The starting design was a nanobody (VHH) directed at a VOC family protein from Flavobacteriia.

Target: MAHLPAWIEIPVTDLDRAENFYSSIMGIEFRRINLGNGLILSLFPTKPNEVGGALACLPSHYHPGETGPLVYLNTESVEACINLVEDAGGVVIVPLTQISEERGYMAVFRDSEGNRVGIMGSM

Starting nanobody: QVQLVESGGGLVQPGGSLRLSCAASGFALSDYNVGWFRQDPGKEREFVAALFVLYNAGAYADSVKGRFTISRDNAKNTLYLQMNNPKPEDTAVYYCARQNGGNPETLPEFYPYWGQGTQVTVSS

In silico complex, binder last:
């Protein structure tokens, strides 16, 4: 079954910096692909039936910023992730917050590129 | 019924060229992400190149960028891999593959349809 979001792109200006930021706080590894138009994508690790996404680098087209949609990424532990944000080069905007006993926790940060991004998980 | 049939493999010398073909049937190549993977014995299939419909552009692994070119002929419903300046490390079985989804992905688990493969051997 297809989810309403089909694909998510997070704009970045320095792909190495952004990969290091997200790898540090979430413990994930990226795979890069090079498009013929100069776009470089760093793919988030996903499975075939999940909504996928990428860090996207093409300075003429992708511009990091705090405005626009707020995307929440899944993580196993919001607390572990948000506690690492500032050491990794980001800024905590909304600290660890319990959504409900059933739905778990959320937080919001500014990433290394200047985007506002949320995280959500059971812990 | 989706079918993919590779051809054009063989022996090539380093610095030469070879063009692989993949005849597709049961779907239009222009409607799906399609690409080339390769496999050494005992290893997992490795991404080589793809045409991603979302970007209407060819995408390449770092190891082949600038040497290999992916293209298609919609009238013949055939996908190509032009292999220029091949190196001994390009020796592998090459597979044509198709995704169901539209997201640009490079892992074999995202590609449910595969051809039988064609051997490319780069000498010395």
């Amino acid at each position: 079954m297809a989810h309403l979001p089909a694909w998510i792109e997070i704009p970045v200006t320095d792909l190495d910096r952004a990969e290091n930021f997200y790898s540090s706080i979430m413990g994930i590894e990226f795979r890069r692909i090079n498009l013929g138009n100069g776009l470089i994508l760093s793919l988030f690790p996903t499975k075939p039936n999940e909504v996928g996404g990428a860090l996207a680098c093409l300075p003429s087209h992708y511009h990091p910023g705090e405005t626009g949609p707020l995307v929440y990424l899944n993580t196993e532990s919001v607390e572990a992730c948000i506690n690492l944000v500032e050491d990794a080069g980001g800024v905590v905007i909304v600290p660890l917050t319990q959504i409900s006993e059933e739905r778990g926790y959320m937080a919001v940060f500014r990433d290394s590129e200047g985007n506002r991004v949320g995280i959500m998980g059971s812990m | 019924q989706v079918q993919l049939v590779e051809s054009g493999g063989g022996l090539v010398q380093p610095g030469g060229s070879l063009r692989l073909s993949c005849a597709a049937s049961g779907f239009a190549l222009s409607d799906y992400n399609v690409g080339w993977f390769r496999q050494d014995p005992g290893k997992e299939r490795e991404f080589v190149a793809a045409l991603f419909v979302l970007y209407n552009a060819g995408a390449y692994a770092d190891s082949v960028k600038g040497r290999f070119t992916i293209s298609r002929d919609n009238a013949k419903n055939t996908l190509y891999l032009q292999m220029n300046n091949p190196k001994p490390e390009d020796t592998a079985v090459y597979y044509c593959a198709r995704q169901n989804g539209g997201n640009p992905e490079t892992l074999p688990e995202f590609y449910p349809y595969w051809g039988q493969g064609t051997q490319v051997t780069v000498s010395s």

Residues are numbered sequentially along each chain, not by an antibody scheme. All structures and binding effects described here were computed; none was measured in a laboratory.

In CDR2, Y55 hydrogen-bonded to target W7 and E9 and rested against target L35, L39 and L41. Framework residues Y60, D62 and K65 met target N34. CDR3 covered target W7, R31, I33, L43, K47 and P48. Each mutant was built on the current lead, initially this design, and compared with it.

## Mutant 1: A59R+E105L+L107F

In the nanobody, A59 lay against target L35, E105 grazed target W7, L43 and T46, and L107 leaned on target R31. Predicted affinity fell sharply. No reliable pose emerged, so the cause was unclear, though all three replacements together may have crowded the interface or upset its charges.

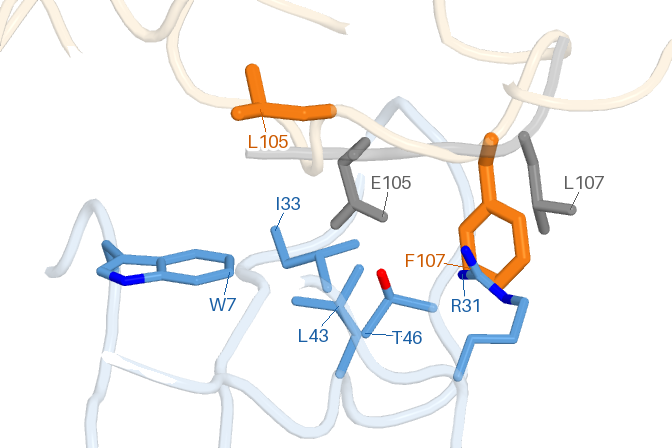
E105L and L107F overlaid on the earlier pose near target W7, R31 and L43, with old side chains gray, new ones orange and target residues blue. Only one of the repeated predictions is pictured each time, with dashes for its possible hydrogen bonds; the text follows the consensus of the predictions, so the two can differ.

## Mutant 2: A59K+G102P

A59 touched target L35, while G102 in CDR3 had no consistent partner. The mutant ranked level with the current lead and was not kept. K59 reached target I33 and P102 met target W7, but two backbone hydrogen bonds, to target G36 and N34, disappeared. Gains and losses may have cancelled.

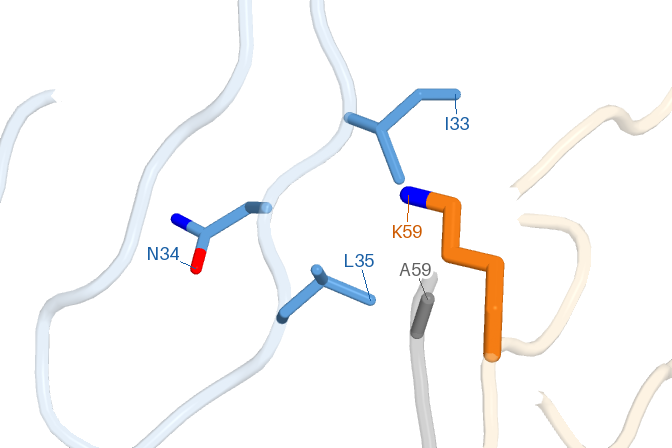
A59K beside target I33, N34 and L35.

## Mutant 3: E105L+E109K

Both glutamates sat in CDR3, E105 at the fringe of target W7, L43 and T46, and E109 against target P48. Computed binding went down. L105 settled on target W7, but K109 only brushed target T46 and P48. Trading two negative charges for a positive one may have been unfavorable near target R31 and K47.

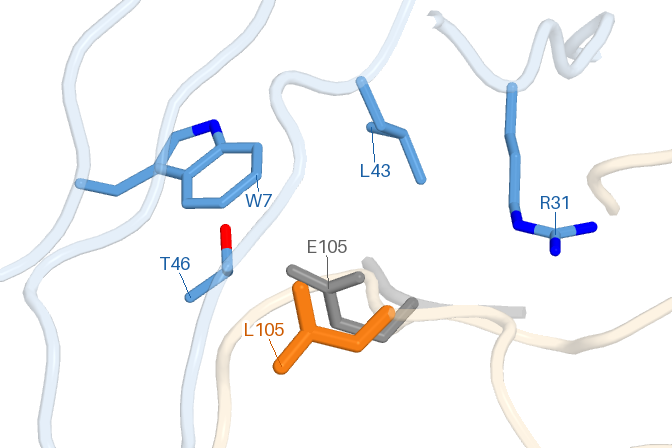
E105L with target W7, R31, L43 and T46.

## Mutant 4: Y55P+G58D

Y55 bonded to target W7 and E9 amid three leucines, and the backbone of G58 bonded to target G36. This pair ranked lower. D58 preserved the backbone bond, but P55 retained only target L35 and L39, and two framework bonds to target N34 vanished. Proline cannot donate hydrogen bonds, which probably contributed.

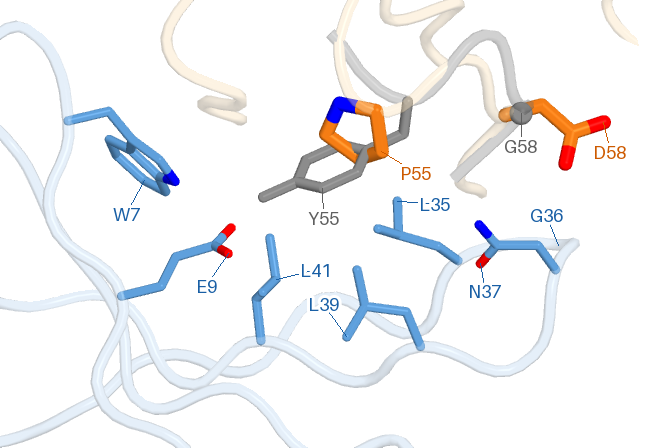
Y55P and G58D near target W7, E9, L35 and G36.

## Mutant 5: F52Y+Y55L+P104D

F52 rested on target I33, Y55 bridged target W7 and E9, and P104 lay on target W7. Computed binding dropped steeply, leaving no trustworthy pose. Leucine lacks tyrosine's hydroxyl, and aspartate would put a charge against an aromatic ring; either could have hurt.

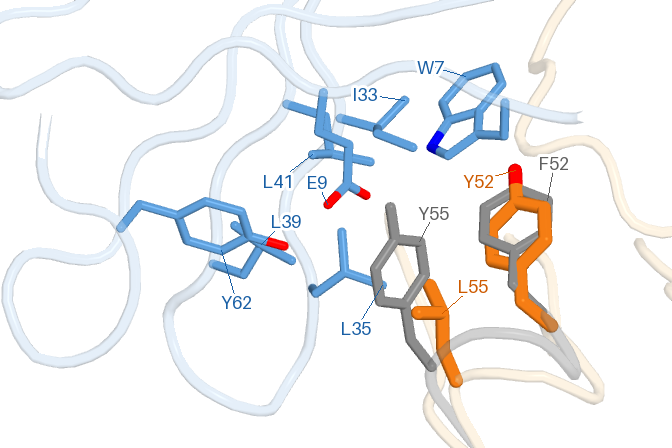
Y55L and F52Y overlaid on the earlier pose near target W7, E9 and I33.

## Mutant 6: P104V+F110W

P104 contacted target W7, and F110 covered target K47 and P48. Predicted affinity held steady, and the current lead stayed. V104 still met target W7, W110 added target T46, and nanobody N103 shifted its bond from the backbone of target A6 to that of E50. Both replacements preserved hydrophobic character, which likely made them tolerable.

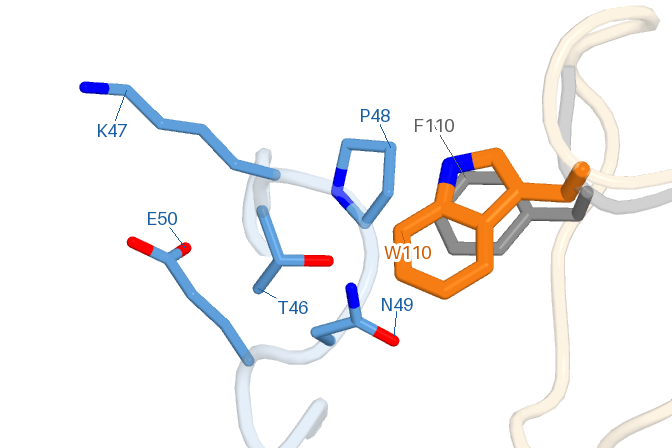
F110W beside target T46, K47 and P48.

## Mutant 7: Y55S+G58R

These replacements removed the tyrosine bonded to target W7 and E9 and the glycine bonded to target G36. The mutant ranked far lower and had no dependable pose. Serine was probably too short to reach target E9 or cover the leucines, although the bulky arginine could also have interfered.

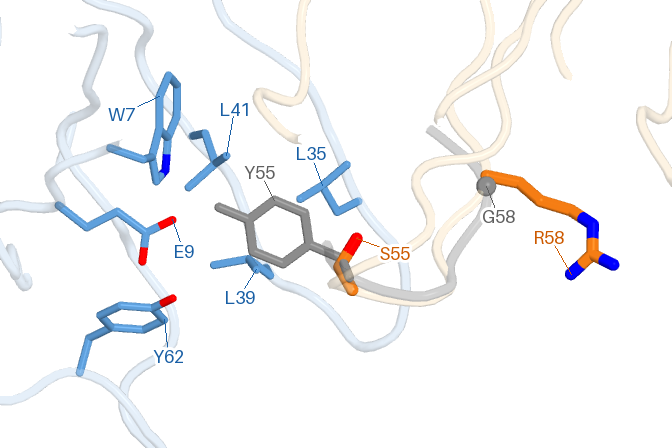
Y55S and G58R with target W7, E9 and L35.

## Mutant 8: Y55H+G58S

Again the changes involved Y55, with its bonds to target W7 and E9, and G58, paired with target G36. Computed binding was essentially unchanged, so neither was adopted. H55 kept the bond to target E9 and contact with L35 and L39, while S58 merely skimmed the target and the framework released target N34. A ring able to donate a hydrogen bond seemed an adequate substitute for tyrosine.

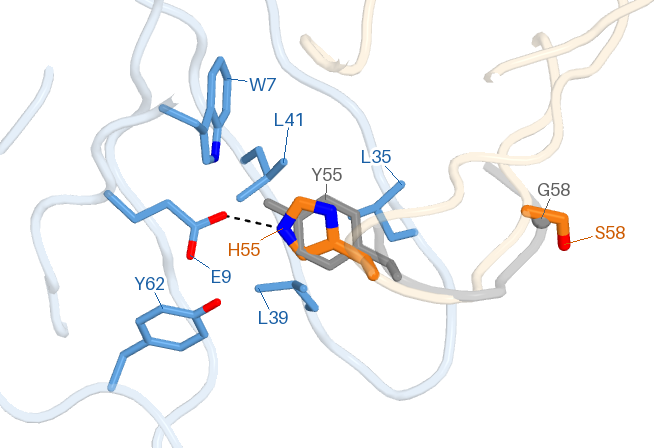
Y55H and G58S with target W7, E9, L35 and L39.

## Mutant 9: G102P+N103R+L107I

G102 had no regular contact, N103 touched target W7 and bonded to the backbone of target A6, and L107 lay on target R31. Predicted affinity rose, and this became the current lead.

R103 stayed on target W7 while bonding to target T46 and the backbones of K47 and E50. I107 kept target R31, P102 found no lasting partner, and the framework contacts with target N34 were lost. Arginine's reach and multiple donors offered a plausible explanation, though proline may also have stiffened the loop.

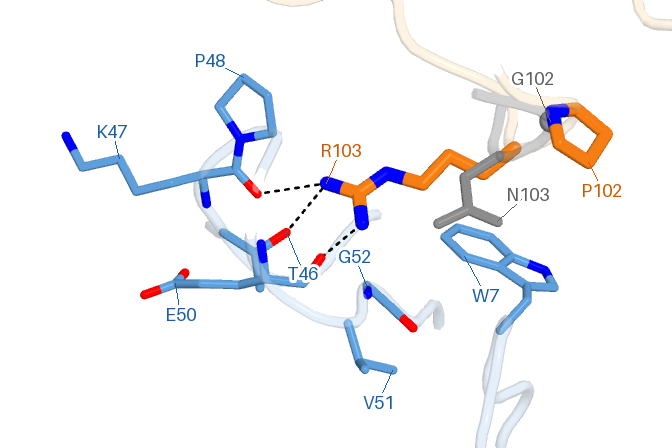
N103R and G102P near target W7, T46, K47 and E50.

## Mutant 10: A28T+A59K

A28, in CDR1, made no stable contact, and A59 now only grazed target I33, N34 and L35. Predicted affinity plunged, and no convincing pose was found. The contacts did not explain so large a loss.

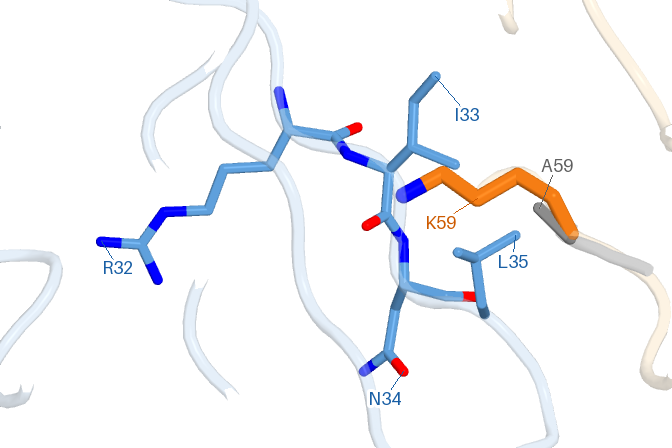
A59K overlaid on the earlier pose beside target I33, N34 and L35.

## Mutant 11: A59K+T106V

A59 sat at the edge of target I33, N34 and L35, and T106 rested on target I33. Computed binding went up, and both replacements were carried forward.

K59 hardly touched target N34, while V106 remained on target I33. P102 gained target W7, and R103 reached target L43 and exchanged its backbone partner, target E50, for F44. G58 lost its bond to target G36. Valine resembles threonine without the hydroxyl and probably suited the hydrophobic neighbor better. Since mutant 10 shared A59K, the lysine alone could not account for both outcomes.

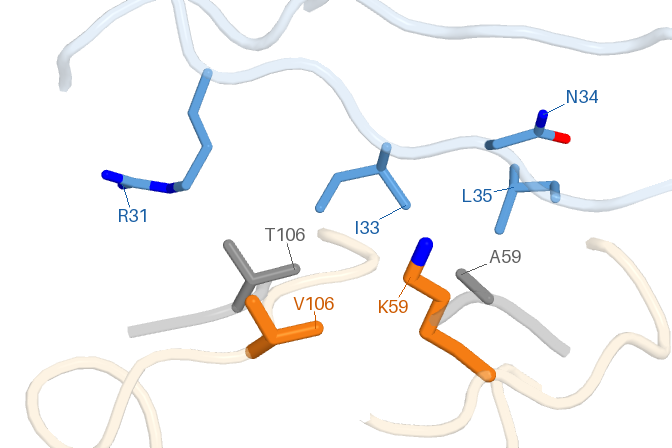
T106V and A59K with target R31, I33 and N34.

## Mutant 12: I107Y+F110I

I107 leaned on target R31, and F110 lay across target K47 and P48. The result ranked much lower, without a credible pose. Isoleucine may have lacked the flat face that phenylalanine and tryptophan offered target P48, or tyrosine may have been too bulky at 107.

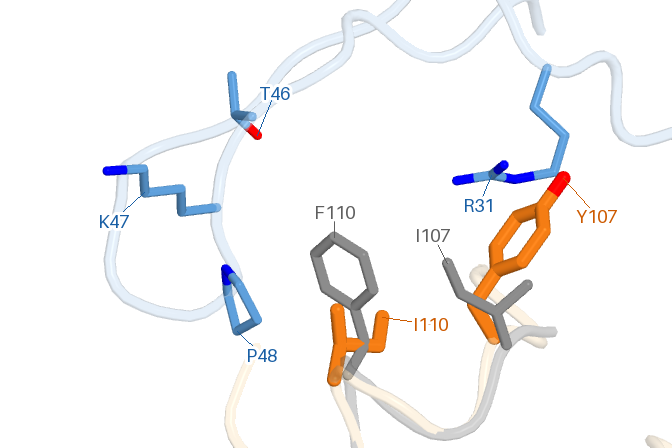
F110I and I107Y overlaid on the earlier pose near target R31, K47 and P48.

## Mutant 13: V53R+G58A

Neither V53 nor G58, both in CDR2, touched the target consistently by this stage. The mutant ranked higher and took over as the current lead. R53 and A58 made no steady contacts either, so the gain had no direct explanation; an effect on loop shape was one possibility.

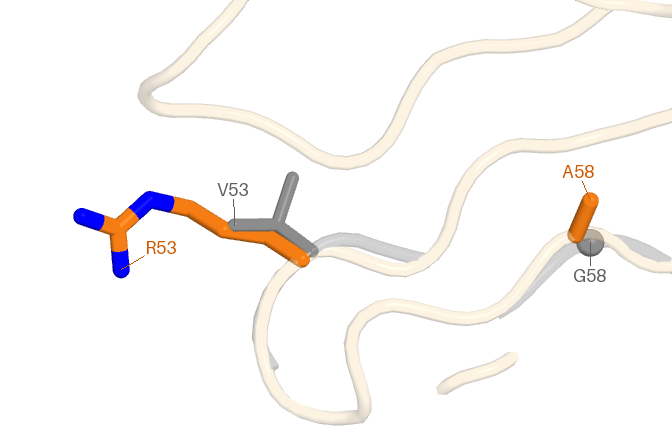
G58A and V53R, with no target residue close enough to be drawn.

## Mutant 14: P102Y+P104M

P102 rested on target W7, and P104 nestled among target W7, L35, L41 and L43. Computed binding went down heavily, and the pose could not be established. Two larger, more flexible residues may have disrupted the loop's fit around target W7.

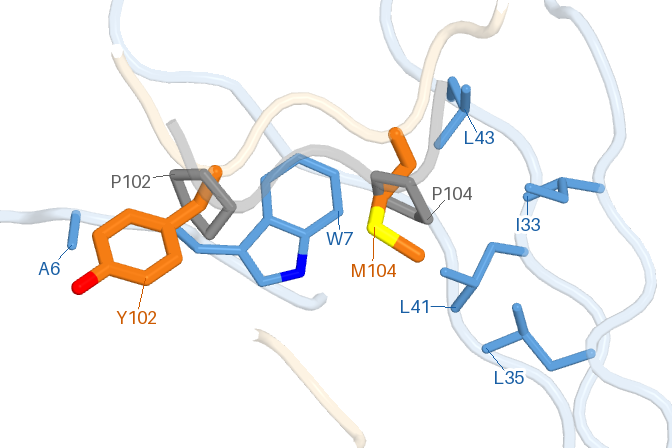
P104M and P102Y near target W7, L35, L41 and L43.

## Mutant 15: P102V+E105Q

P102 contacted target W7, and E105 now formed a salt bridge with target R31. Predicted affinity fell a long way, with no reliable pose. Glutamine cannot form that salt bridge and valine constrains the backbone less than proline, but their effects could not be separated.

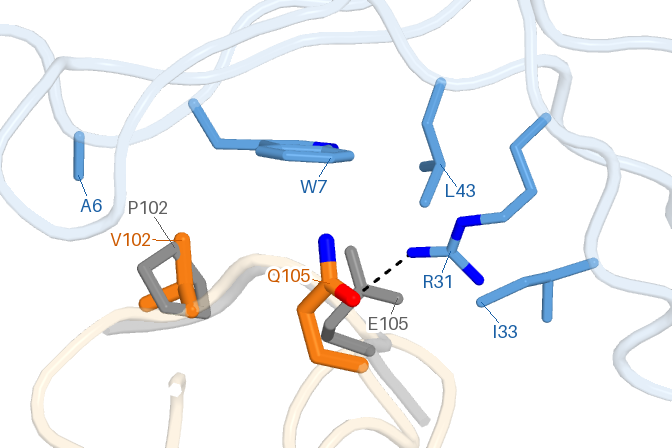
E105Q and P102V near target W7 and R31.

## The final design and the target's preferences

Mutant 13 was the best overall, carrying V53R+G58A+A59K+G102P+N103R+T106V+L107I. It ranked far higher than the start, with a confidently predicted interface.

Final nanobody: QVQLVESGGGLVQPGGSLRLSCAASGFALSDYNVGWFRQDPGKEREFVAALFRLYNAAKYADSVKGRFTISRDNAKNTLYLQMNNPKPEDTAVYYCARQNGPRPEVIPEFYPYWGQGTQVTVSS

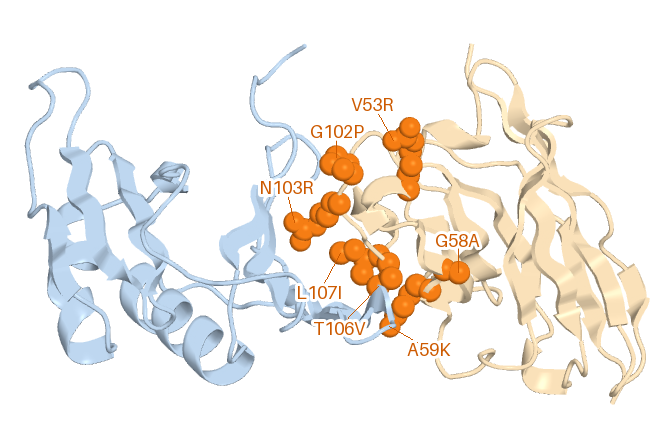
The final complex, with the target pale blue, the nanobody pale orange and side chains differing from the start as orange spheres.

In CDR2, the predictions favored a hydrogen-bonding ring at 55, tyrosine or possibly histidine, to reach target E9 among the leucines. F52 added packing on target L35, and K59 bonded to the backbone of target N34.

In CDR3, they favored compact nonpolar residues around target W7 and I33: proline at 102, proline or perhaps valine at 104, and valine at 106. They also favored arginine at 103, bonding to target T46 and F44 despite the nearby positive charge of target R31, glutamate at 105 to pair with R31, and an aromatic ring at 110 over target K47 and P48.

Because replacements came in groups, the cautions were tentative. The predictions argued against removing the aromatic ring at 55 or 110, losing the negative charge at 105 or 109, enlarging P102 and P104 together, or placing a bulky aromatic residue at 107.